Designing an antibody against a YwqK family antitoxin

A tryptophan sits on a beta strand in the middle of this site, with other aromatic side chains nearby and charged loops around the edges. It belongs to a YwqK family toxin-antitoxin system antitoxin from Streptomyces, or possibly to one domain of that protein. The binder is an antibody Fv, made of a heavy and a light variable domain.

Target sequence: MDVLLPERPGQGAKGSYRSDQLDGEWTWYPESDGLLQQGAFADGAQHRTWRRWHATGNLLDEGTYAMGKKTGEWVTYGTEGKEQTRKNHR

Starting antibody: VH: QVQLVQSGAEVRKPGASVKVSCKASGDSFRTYVYSWVRQAPGQGLEWMGGILPIIGVTNYAQAFQGRVTITANESTSTAYMELSSLRSEDTAIYYCARLNLYYYYFEYWGAGTLVTVSS VL: DIQMTQSPSTLSASIGDRVTITCRASEGDEDSLAWYQQKPGKAPKLLIYKADTLDSGAPSRFSGSGSGTDFTLTISSLQPDDFATYYCQQSSLLISTFGGGTKLEIK

Folding the sequences together gives this model.
């Protein structure tokens, strides 16, 4: 299933679009000059790998959802890119 | 600065449907999640479902699956919730709310729409 | 689905009291845990997000804490304006769950 990249939202987005990710992955830029979130949905729920970004453009967190519930290892980062937490969700 | 303006109170008979609107101001409408939350008299808050218009993805609470439809019109910056096969226990205030995308809390709320279902 | 168990359902307290309300999530995520205050006839108002971060519009006597599955809202010294119903909430992007609410009444 091909995924369309979101349009650049008005004041909430800036930067280059990336090509579609296979397997239904979505990316959008609601309120920042970079990527805000990227991940897939299954039946309306977050599913598989998800990533979010700070407004600074550095990664905010990364991990896996299984049908809307966090699972496995989740890592969070500060606005400067330094790892802050690492938690395992069963 | 964001305001969510909801349509006015509705009265319906059992078995009918109702559609409530929620017009958002000030921001890029299509890139946020809009959810519907209802509250029956004397009861708690009950999440019904939500939509992310830019992708068109929806999700509904299990209790409402099959009776609720949430849609959005990007050109008018308006979200809609339609509830069918109404019963008296559907009498409630229906709120729309916009989700903060960093920490997933409801940042903005409409004032609510009273829907009364009576014979 | 994630379930949120809030206790107590009703709490009676006096002005000046320290009040604690609890919320237990079947699957915890403090990064999406919020607390709301609601007065009759009004939409809910955000108090706390990220389990422990005070909203800029909320009085400093409110605080939140917790991690894992257990979370608390504390009012350090109860004021007349604080008699209301309180809800916890946890969410992913397109799924949200509210606790059952705690009605805080004057004693």
């Amino acid at each position: 299933m091909d995924v369309l990249l979101p349009e650049r939202p008005g004041q909430g987005a800036k930067g280059s679009y990336r090509s579609d990710q296979l397997d239904g992955e979505w990316t959008w830029y609601p309120e920042s000059d970079g990527l805000l979130q990227q991940g897939a949905f299954a039946d309306g729920a977050q599913h598989r790998t998800w990533r979010r970004w700070h407004a600074t453009g550095n990664l905010l967190d990364e991990g896996t959802y299984a049908m809307g519930k966090k699972t496995g290892e989740w890592v969070t980062y500060g606005t400067e890119g330094k790892e802050q937490t690492r938690k395992n969700h069963r | 600065q964001v305001q969510l303006v909801q349509s006015g109170a509705e009265v319906r008979k059992p078995g009918a449907s109702v559609k409530v609107s929620c017009k958002a101001s000030g921001d890029s409408f299509r890139t946020y999640v809009y959810s519907w939350v209802r509250q029956a008299p004397g009861q708690g808050l009950e999440w019904m479902g939500g939509i992310l218009p830019i992708i068109g993805v929806t999700n509904y609470a299990q209790a409402f699956q099959g009776r609720v439809t949430i849609t959005a019109n990007e050109s008018t910056s308006t979200a809609y919730m339609e509830l069918s096969s109404l019963r008296s226990e559907d009498t409630a205030i229906y709120y729309c709310a916009r989700l903060n995308l960093y920490y997933y809390y409801f940042e903005y709320w409409g004032a609510g729409t009273l829907v009364t279902v009576s014979s | 689905d994630i379930q949120m168990t809030q206790s107590p359902s009703t709490l009676s307290a006096s002005i000046g009291d320290r009040v604690t309300i609890t919320c237990r999530a079947s699957e915890g995520d403090e990064d999406s845990l919020a607390w709301y205050q609601q007065k009759p006839g009004k939409a809910p108002k955000l108090l706390i997000y990220k389990a422990d971060t005070l909203d800029s519009g909320a009085p400093s006597r409110f605080s939140g804490s917790g991690s894992g599955t257990d979370f608390t809202l504390t009012i350090s010294s109860l004021q007349p304006d604080d008699f209301a119903t309180y809800y916890c909430q946890q969410s992913s992007l397109l799924i949200s769950t509210f606790g059952g609410g705690t009605k805080l009444e004057i004693k």

Every structure and binding outcome here is a computer prediction, with nothing measured in the lab. Antibody residues carry H: for the heavy chain or L: for the light chain, and target residues have no prefix. Numbering is sequential along each chain.

At the start, the tryptophan, Trp28, touches H:Leu52, H:Ile55 and L:Leu93. Each design is built on the template, meaning the best design so far, and is compared with it.

1. Problem: Does predicted binding rise after L:G28R? Solution: No, it stays flat. L:Gly28 in CDR-L1 only grazes His89, and arginine forms a hydrogen bond to that residue through its own backbone. Elsewhere, L:Leu94 loses contact with Phe41. The long charged side chain finds no steady partner, which may be why it adds nothing. The template is unchanged.

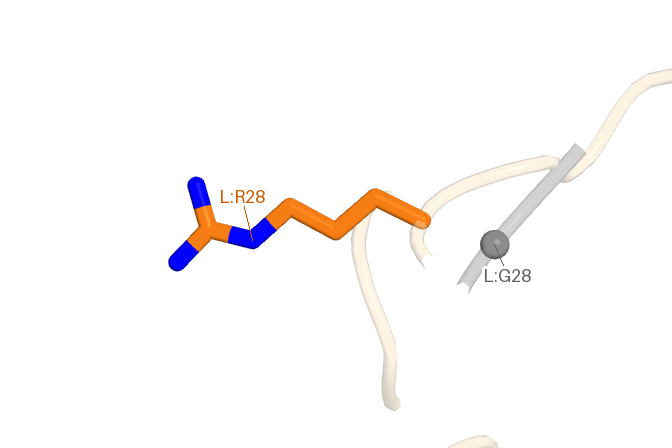
L:G28R, with no target residue near enough to draw; close-ups show the old side chain in gray, the new one in orange and target residues in blue. Only one of the repeated predictions is pictured each time, with dashes for its possible hydrogen bonds; the description keeps to bonds found in a majority of the models.

2. Problem: Is a gain, a loss or no change predicted from H:S28M? Solution: Essentially no change. H:Ser28 in CDR-H1 has no steady contact, whereas methionine lies against Arg8 and Glu31. H:Arg30 also reaches Pro6 and H:Tyr102 bonds to the Asp33 backbone, but H:Thr31 leaves Pro30. A hydrophobic side chain probably earns little between charged neighbors, and the substitution is not kept.

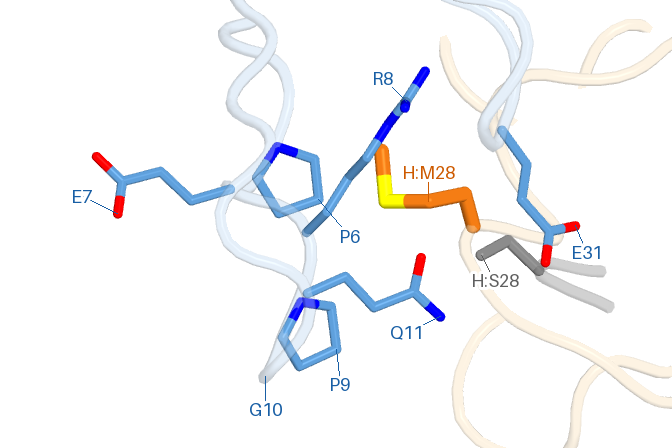
H:S28M beside the target stretch from Pro6 to Gln11, and Glu31.

3. Problem: Is the L:L93Y variant expected to lose or gain affinity? Solution: It loses predicted affinity. L:Leu93 in CDR-L3 nestles against Trp28, Phe41 and Gln46, with a backbone hydrogen bond to Gln46. Tyrosine keeps that bond, reaches Trp50 and bonds to Gln37, but gives up Phe41, while H:Tyr104 loses its hydrogen bond to Gln46. The larger ring seems to disturb an arrangement that fits leucine, which stays.

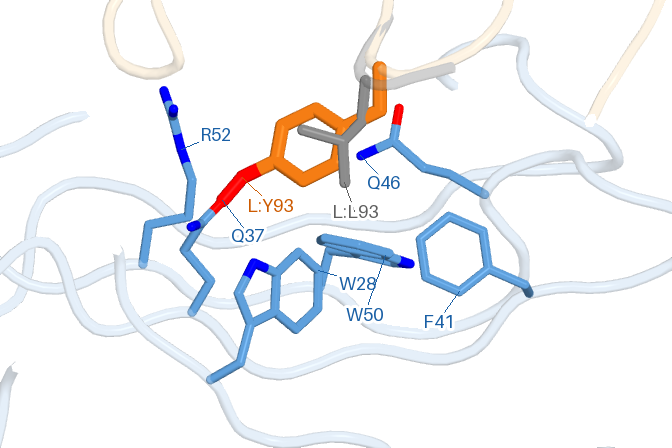
L:L93Y among Trp28, Gln37, Phe41, Gln46 and Trp50.

4. Problem: Does modelled binding rise after L:D29E with L:S92D? Solution: No, it falls. In CDR-L1, L:Asp29 forms a salt bridge with Lys70, and the longer glutamate turns to Lys87 and His89 instead. In CDR-L3, aspartate bonds to Tyr65, which L:Ser92 only brushed. H:Ser28 gains a bond to Glu31, but H:Tyr104 and L:Leu93 both lose theirs to Gln46. Those losses may matter, though neither substitution can be blamed alone. Both are dropped.

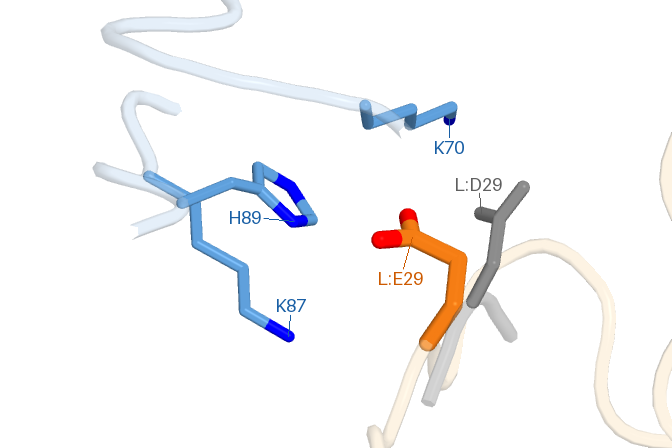
L:D29E with Lys70, Lys87 and His89.

5. Problem: Gain, loss or no change in computed binding from H:L101H with L:L94M? Solution: Gain. Histidine in CDR-H3 preserves the leucine's contact with Pro30 and its backbone bond to Arg52, and adds a hydrogen bond to Asp33. In CDR-L3, methionine stays on Phe41 and extends to Gly44. H:Arg30 also bonds to the Gln11 backbone. A ring that can both pack and donate a hydrogen bond plausibly suits this acidic loop, but the credit belongs to the pair. This design becomes the template.

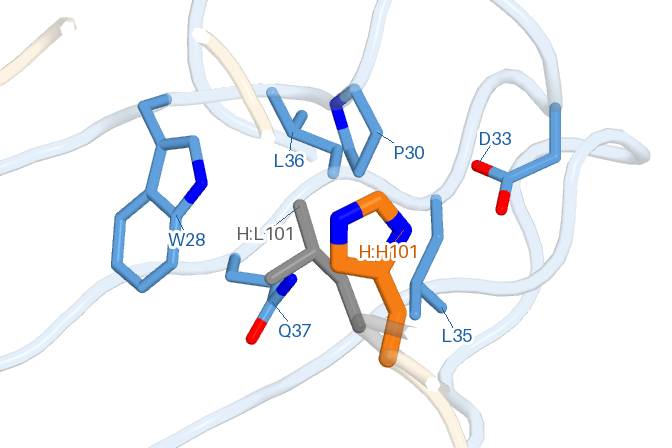
H:L101H with Trp28, Pro30, Asp33 and Gln37.

6. Problem: Would H:Y32E cost or add predicted affinity? Solution: It adds affinity in the model. H:Tyr32 in CDR-H1 hydrogen-bonds to the target's Ser32, and glutamate sits against that serine and bonds to both its side chain and its backbone. H:Thr31 gains a backbone bond to Trp28 and H:Tyr102 meets Asp33, while the H:Arg30 salt bridge to Glu31 and the L:Met94 contact with Phe41 disappear. A carboxylate is a good acceptor for hydroxyl and amide groups, which may outweigh having acidic residues nearby. The substitution joins the template.

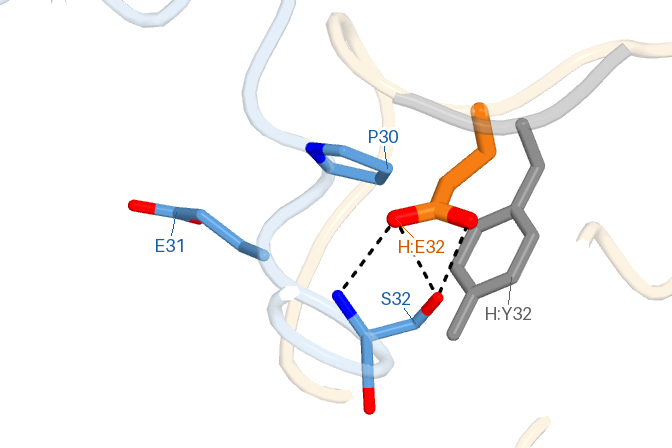
H:Y32E at the loop containing Pro30, Glu31 and Ser32.

7. Problem: Does predicted binding rise after L:M94W? Solution: No, it falls sharply. Tryptophan trades the methionine's contact with Gly44 for one with Phe41. Next door, L:Leu93 comes away from Phe41 and Trp50, and L:Ile2 leaves Lys69. Leucine and methionine both fit at position 94, so the rigid double ring probably pushes its neighbors out of place. Methionine is retained.

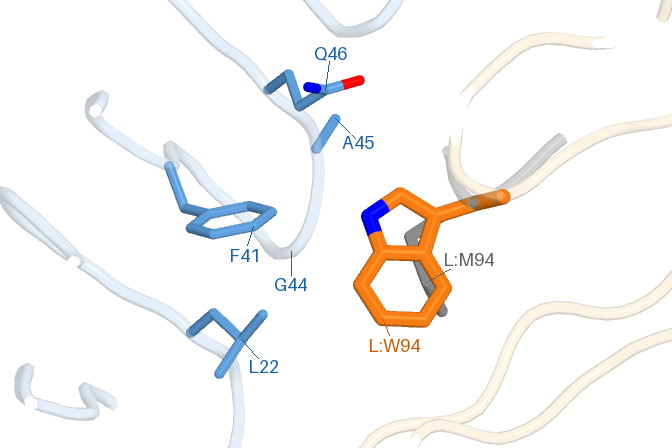
L:M94W near Phe41, Gly44, Ala45 and Gln46.

8. Problem: What does the model give for H:I54T: gain, loss or no change? Solution: A large loss. H:Ile54 in CDR-H2 lies across Gly12 and Ala13, while threonine hardly reaches Ala13. Such small residues leave the target's backbone accessible, and a sizable hydrophobic side chain can cover it. The shorter, more polar threonine apparently cannot, so isoleucine remains.

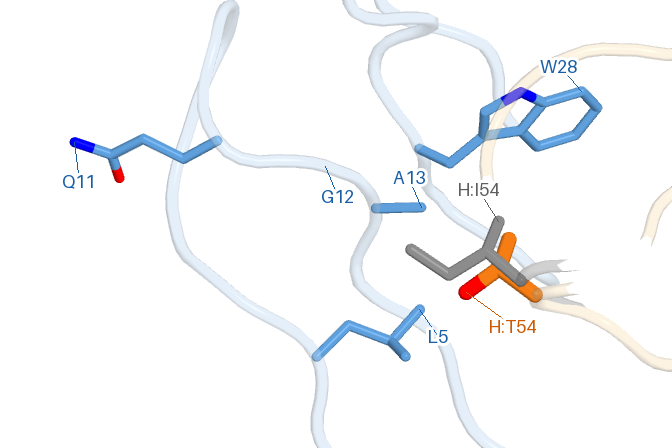
H:I54T beside Gln11, Gly12, Ala13 and Trp28.

9. Problem: Relative to the template, does H:T31R lose or gain predicted affinity? Solution: It loses. H:Thr31 in CDR-H1 rests on Pro30, bonds through its backbone to Trp28, and bonds to the backbone of Glu31. Arginine spreads over Gly12, Tyr29, Pro30 and Glu31, and L:Met94 regains Phe41, but the threonine's hydrogen bonds vanish and no salt bridge replaces them. Broader contact seems a poor exchange for a close polar fit, and threonine stays.

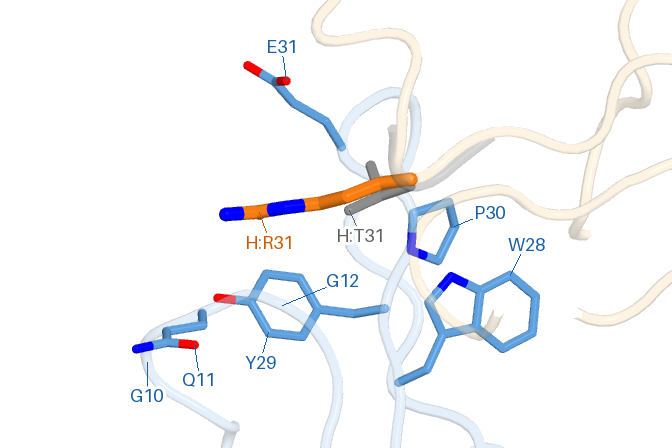
H:T31R with Gly12, Trp28, Tyr29, Pro30 and Glu31.

10. Problem: Does computed binding rise after L:E27N? Solution: No, it stays about level. L:Glu27 in CDR-L1 forms a salt bridge with Lys69, and neutral asparagine simply leans against that lysine. Water competes well with exposed ion pairs, so this one may be worth little. The template keeps its glutamate.

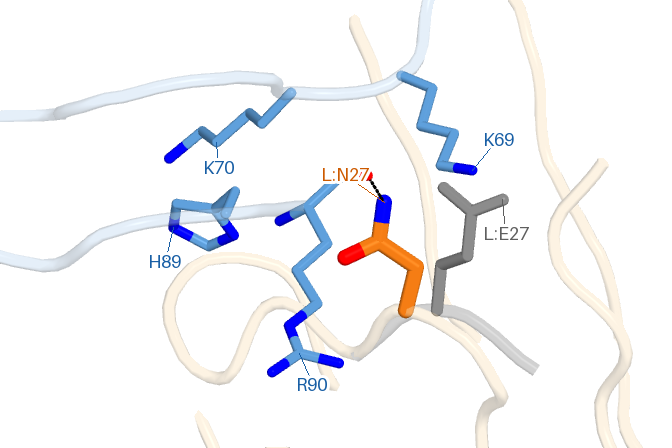
L:E27N near Lys69, Lys70, His89 and Arg90.

11. Problem: Is a gain, a loss or no change expected from H:L52F with L:S92L? Solution: A large predicted loss. Phenylalanine in CDR-H2 touches Trp28, as the leucine did. In CDR-L3, leucine meets Tyr65 but cannot make the L:Ser92 hydrogen bond to the Gly68 backbone. H:Tyr104 gains Gln37 and Arg52, while H:Thr31 loses its hold on Trp28, Pro30 and Glu31. Extra bulk may shift CDR-H1, although the separate effects of the substitutions are unknown. Neither is kept.

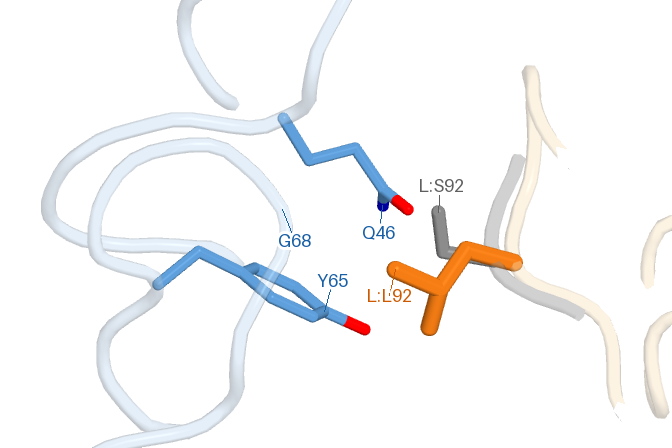
L:S92L with Gln46, Tyr65 and Gly68.

12. Problem: Should the variant with H:E32W and H:I54N lose or gain affinity in the model? Solution: Its predicted affinity drops steeply. Tryptophan abandons the glutamate's bonds to Ser32 and finds no steady partner. Asparagine leaves Gly12 and Ala13 for Tyr17. H:Arg30 and H:Thr31 also lose their hydrogen bonds to the target, though L:Met94 returns to Phe41. The result agrees with designs 6 and 8, but cannot be divided between the positions. The template stands.

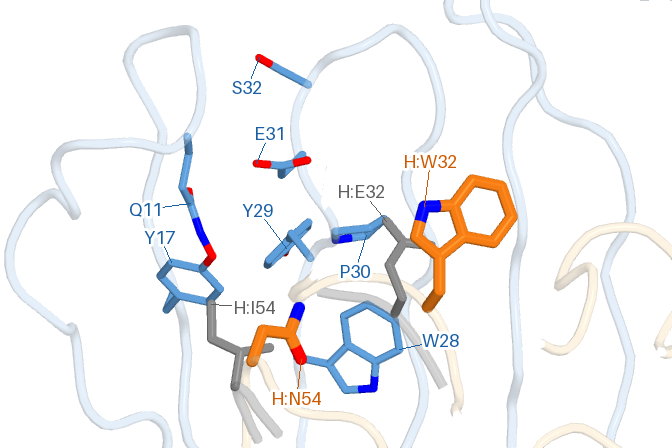
H:E32W and H:I54N with Gln11, Tyr17, Trp28, Glu31 and Ser32.

13. Problem: Does modelled binding rise after H:T58K with L:I95L? Solution: No, it barely moves. H:Thr58 in CDR-H2 skims Gly44, and lysine only skims Asp43 and Gly44. In CDR-L3, leucine touches Gly68 where isoleucine touched Ala45. L:Ser92 gains Tyr65, while H:Thr31 loses its bond to Trp28, H:His101 its packing against Asp33 and L:Leu93 its contact with Trp50. The pair appears tolerated but is not carried forward.

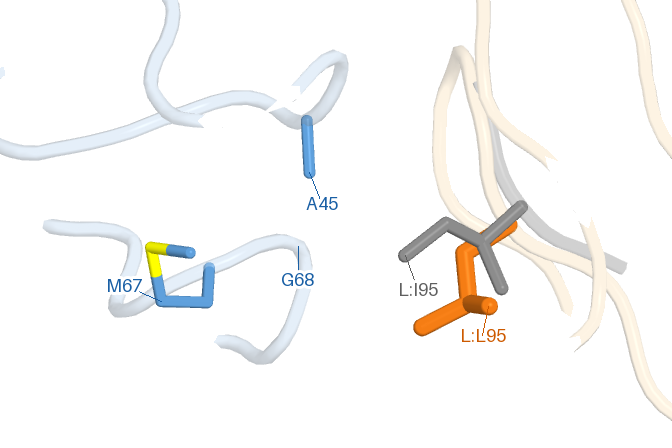
L:I95L with Ala45, Met67 and Gly68.

14. Problem: Gain, loss or no change in predicted binding from H:T58P? Solution: A large loss. The threonine scarcely touches Gly44, and proline has no steady contact at all. However, H:Val57 loses Phe41, and both H:Ile55 and H:His101 lose Trp28. Proline restricts the backbone and lacks an amide hydrogen, so it probably distorts CDR-H2 in a way that lysine does not. Threonine is kept.

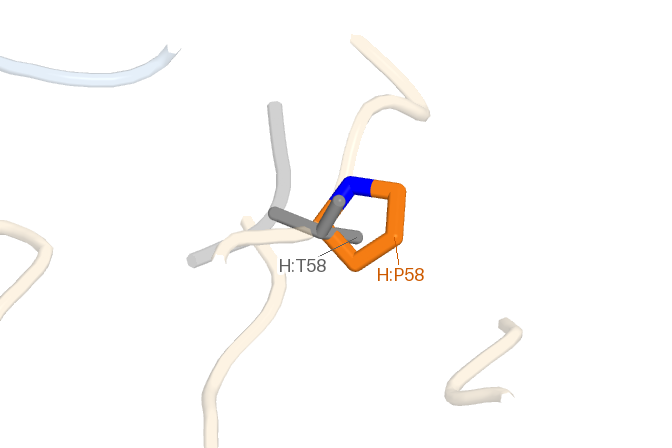
H:T58P, with no target residue near enough to draw.

15. Problem: Does H:Y105G lose or gain predicted affinity against the template? Solution: It gains. Neither tyrosine nor glycine at this CDR-H3 position makes steady contact with the target. Yet the H:His101 backbone and H:Tyr104 both gain hydrogen bonds to Gln37, while H:Tyr102 leaves Asp33 and L:Asp29 leaves His89. The effect looks indirect, with glycine perhaps letting the loop settle against the strand. This design becomes the template.

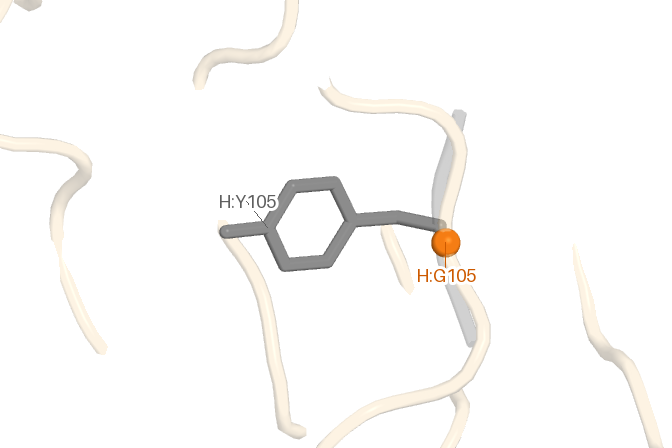
H:Y105G, with no target residue near enough to draw.

The best design overall carries H:Y32E, H:L101H, H:Y105G and L:L94M. Its predicted binding is far better than that of the starting antibody, and its interface is modelled with confidence.

Final antibody: VH: QVQLVQSGAEVRKPGASVKVSCKASGDSFRTEVYSWVRQAPGQGLEWMGGILPIIGVTNYAQAFQGRVTITANESTSTAYMELSSLRSEDTAIYYCARLNHYYYGFEYWGAGTLVTVSS VL: DIQMTQSPSTLSASIGDRVTITCRASEGDEDSLAWYQQKPGKAPKLLIYKADTLDSGAPSRFSGSGSGTDFTLTISSLQPDDFATYYCQQSSLMISTFGGGTKLEIK

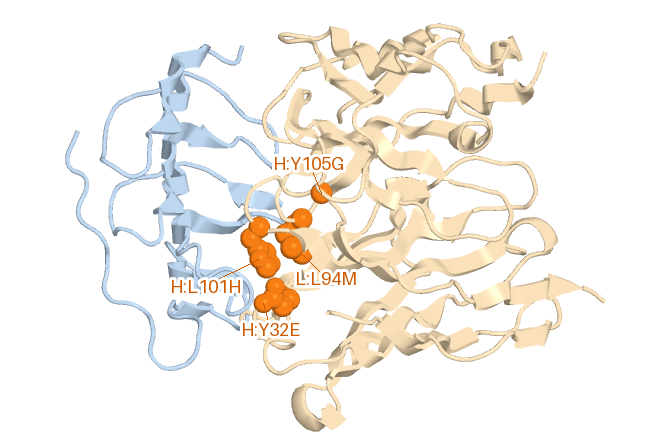
The final complex, with the target in pale blue, the antibody in pale orange and side chains that differ from the start as orange spheres.

At the center of this site, the predictions favor aliphatic side chains against the target's aromatics. H:Val33, H:Leu52, H:Ile55 and L:Leu93 cover Trp28, and H:Ile55, H:Val57 and L:Leu93 cover Phe41. Beside them, H:Ile54 supplies hydrophobic cover for Gly12 and Ala13, and flexible L:Met94 rests on Gly44.

Around that center, the favored residues make well-placed hydrogen bonds. H:Thr31 and H:Glu32 hold the stretch from Trp28 to Ser32, H:His101 pairs with Asp33, and H:Tyr104 meets Gln37 and Gln46, with glycine preferred next to it. Acidic L:Asp29, L:Glu30 and L:Asp31 face Lys70 and Lys87, whereas the charge opposite Lys69 appears dispensable.

The predictions argue against large aromatics at L:93 and L:94, small polar residues at H:54, arginine at H:31 and proline at H:58. Added reach at the rim brings little, and a new contact is usually a poor bargain when it displaces established packing or hydrogen bonds.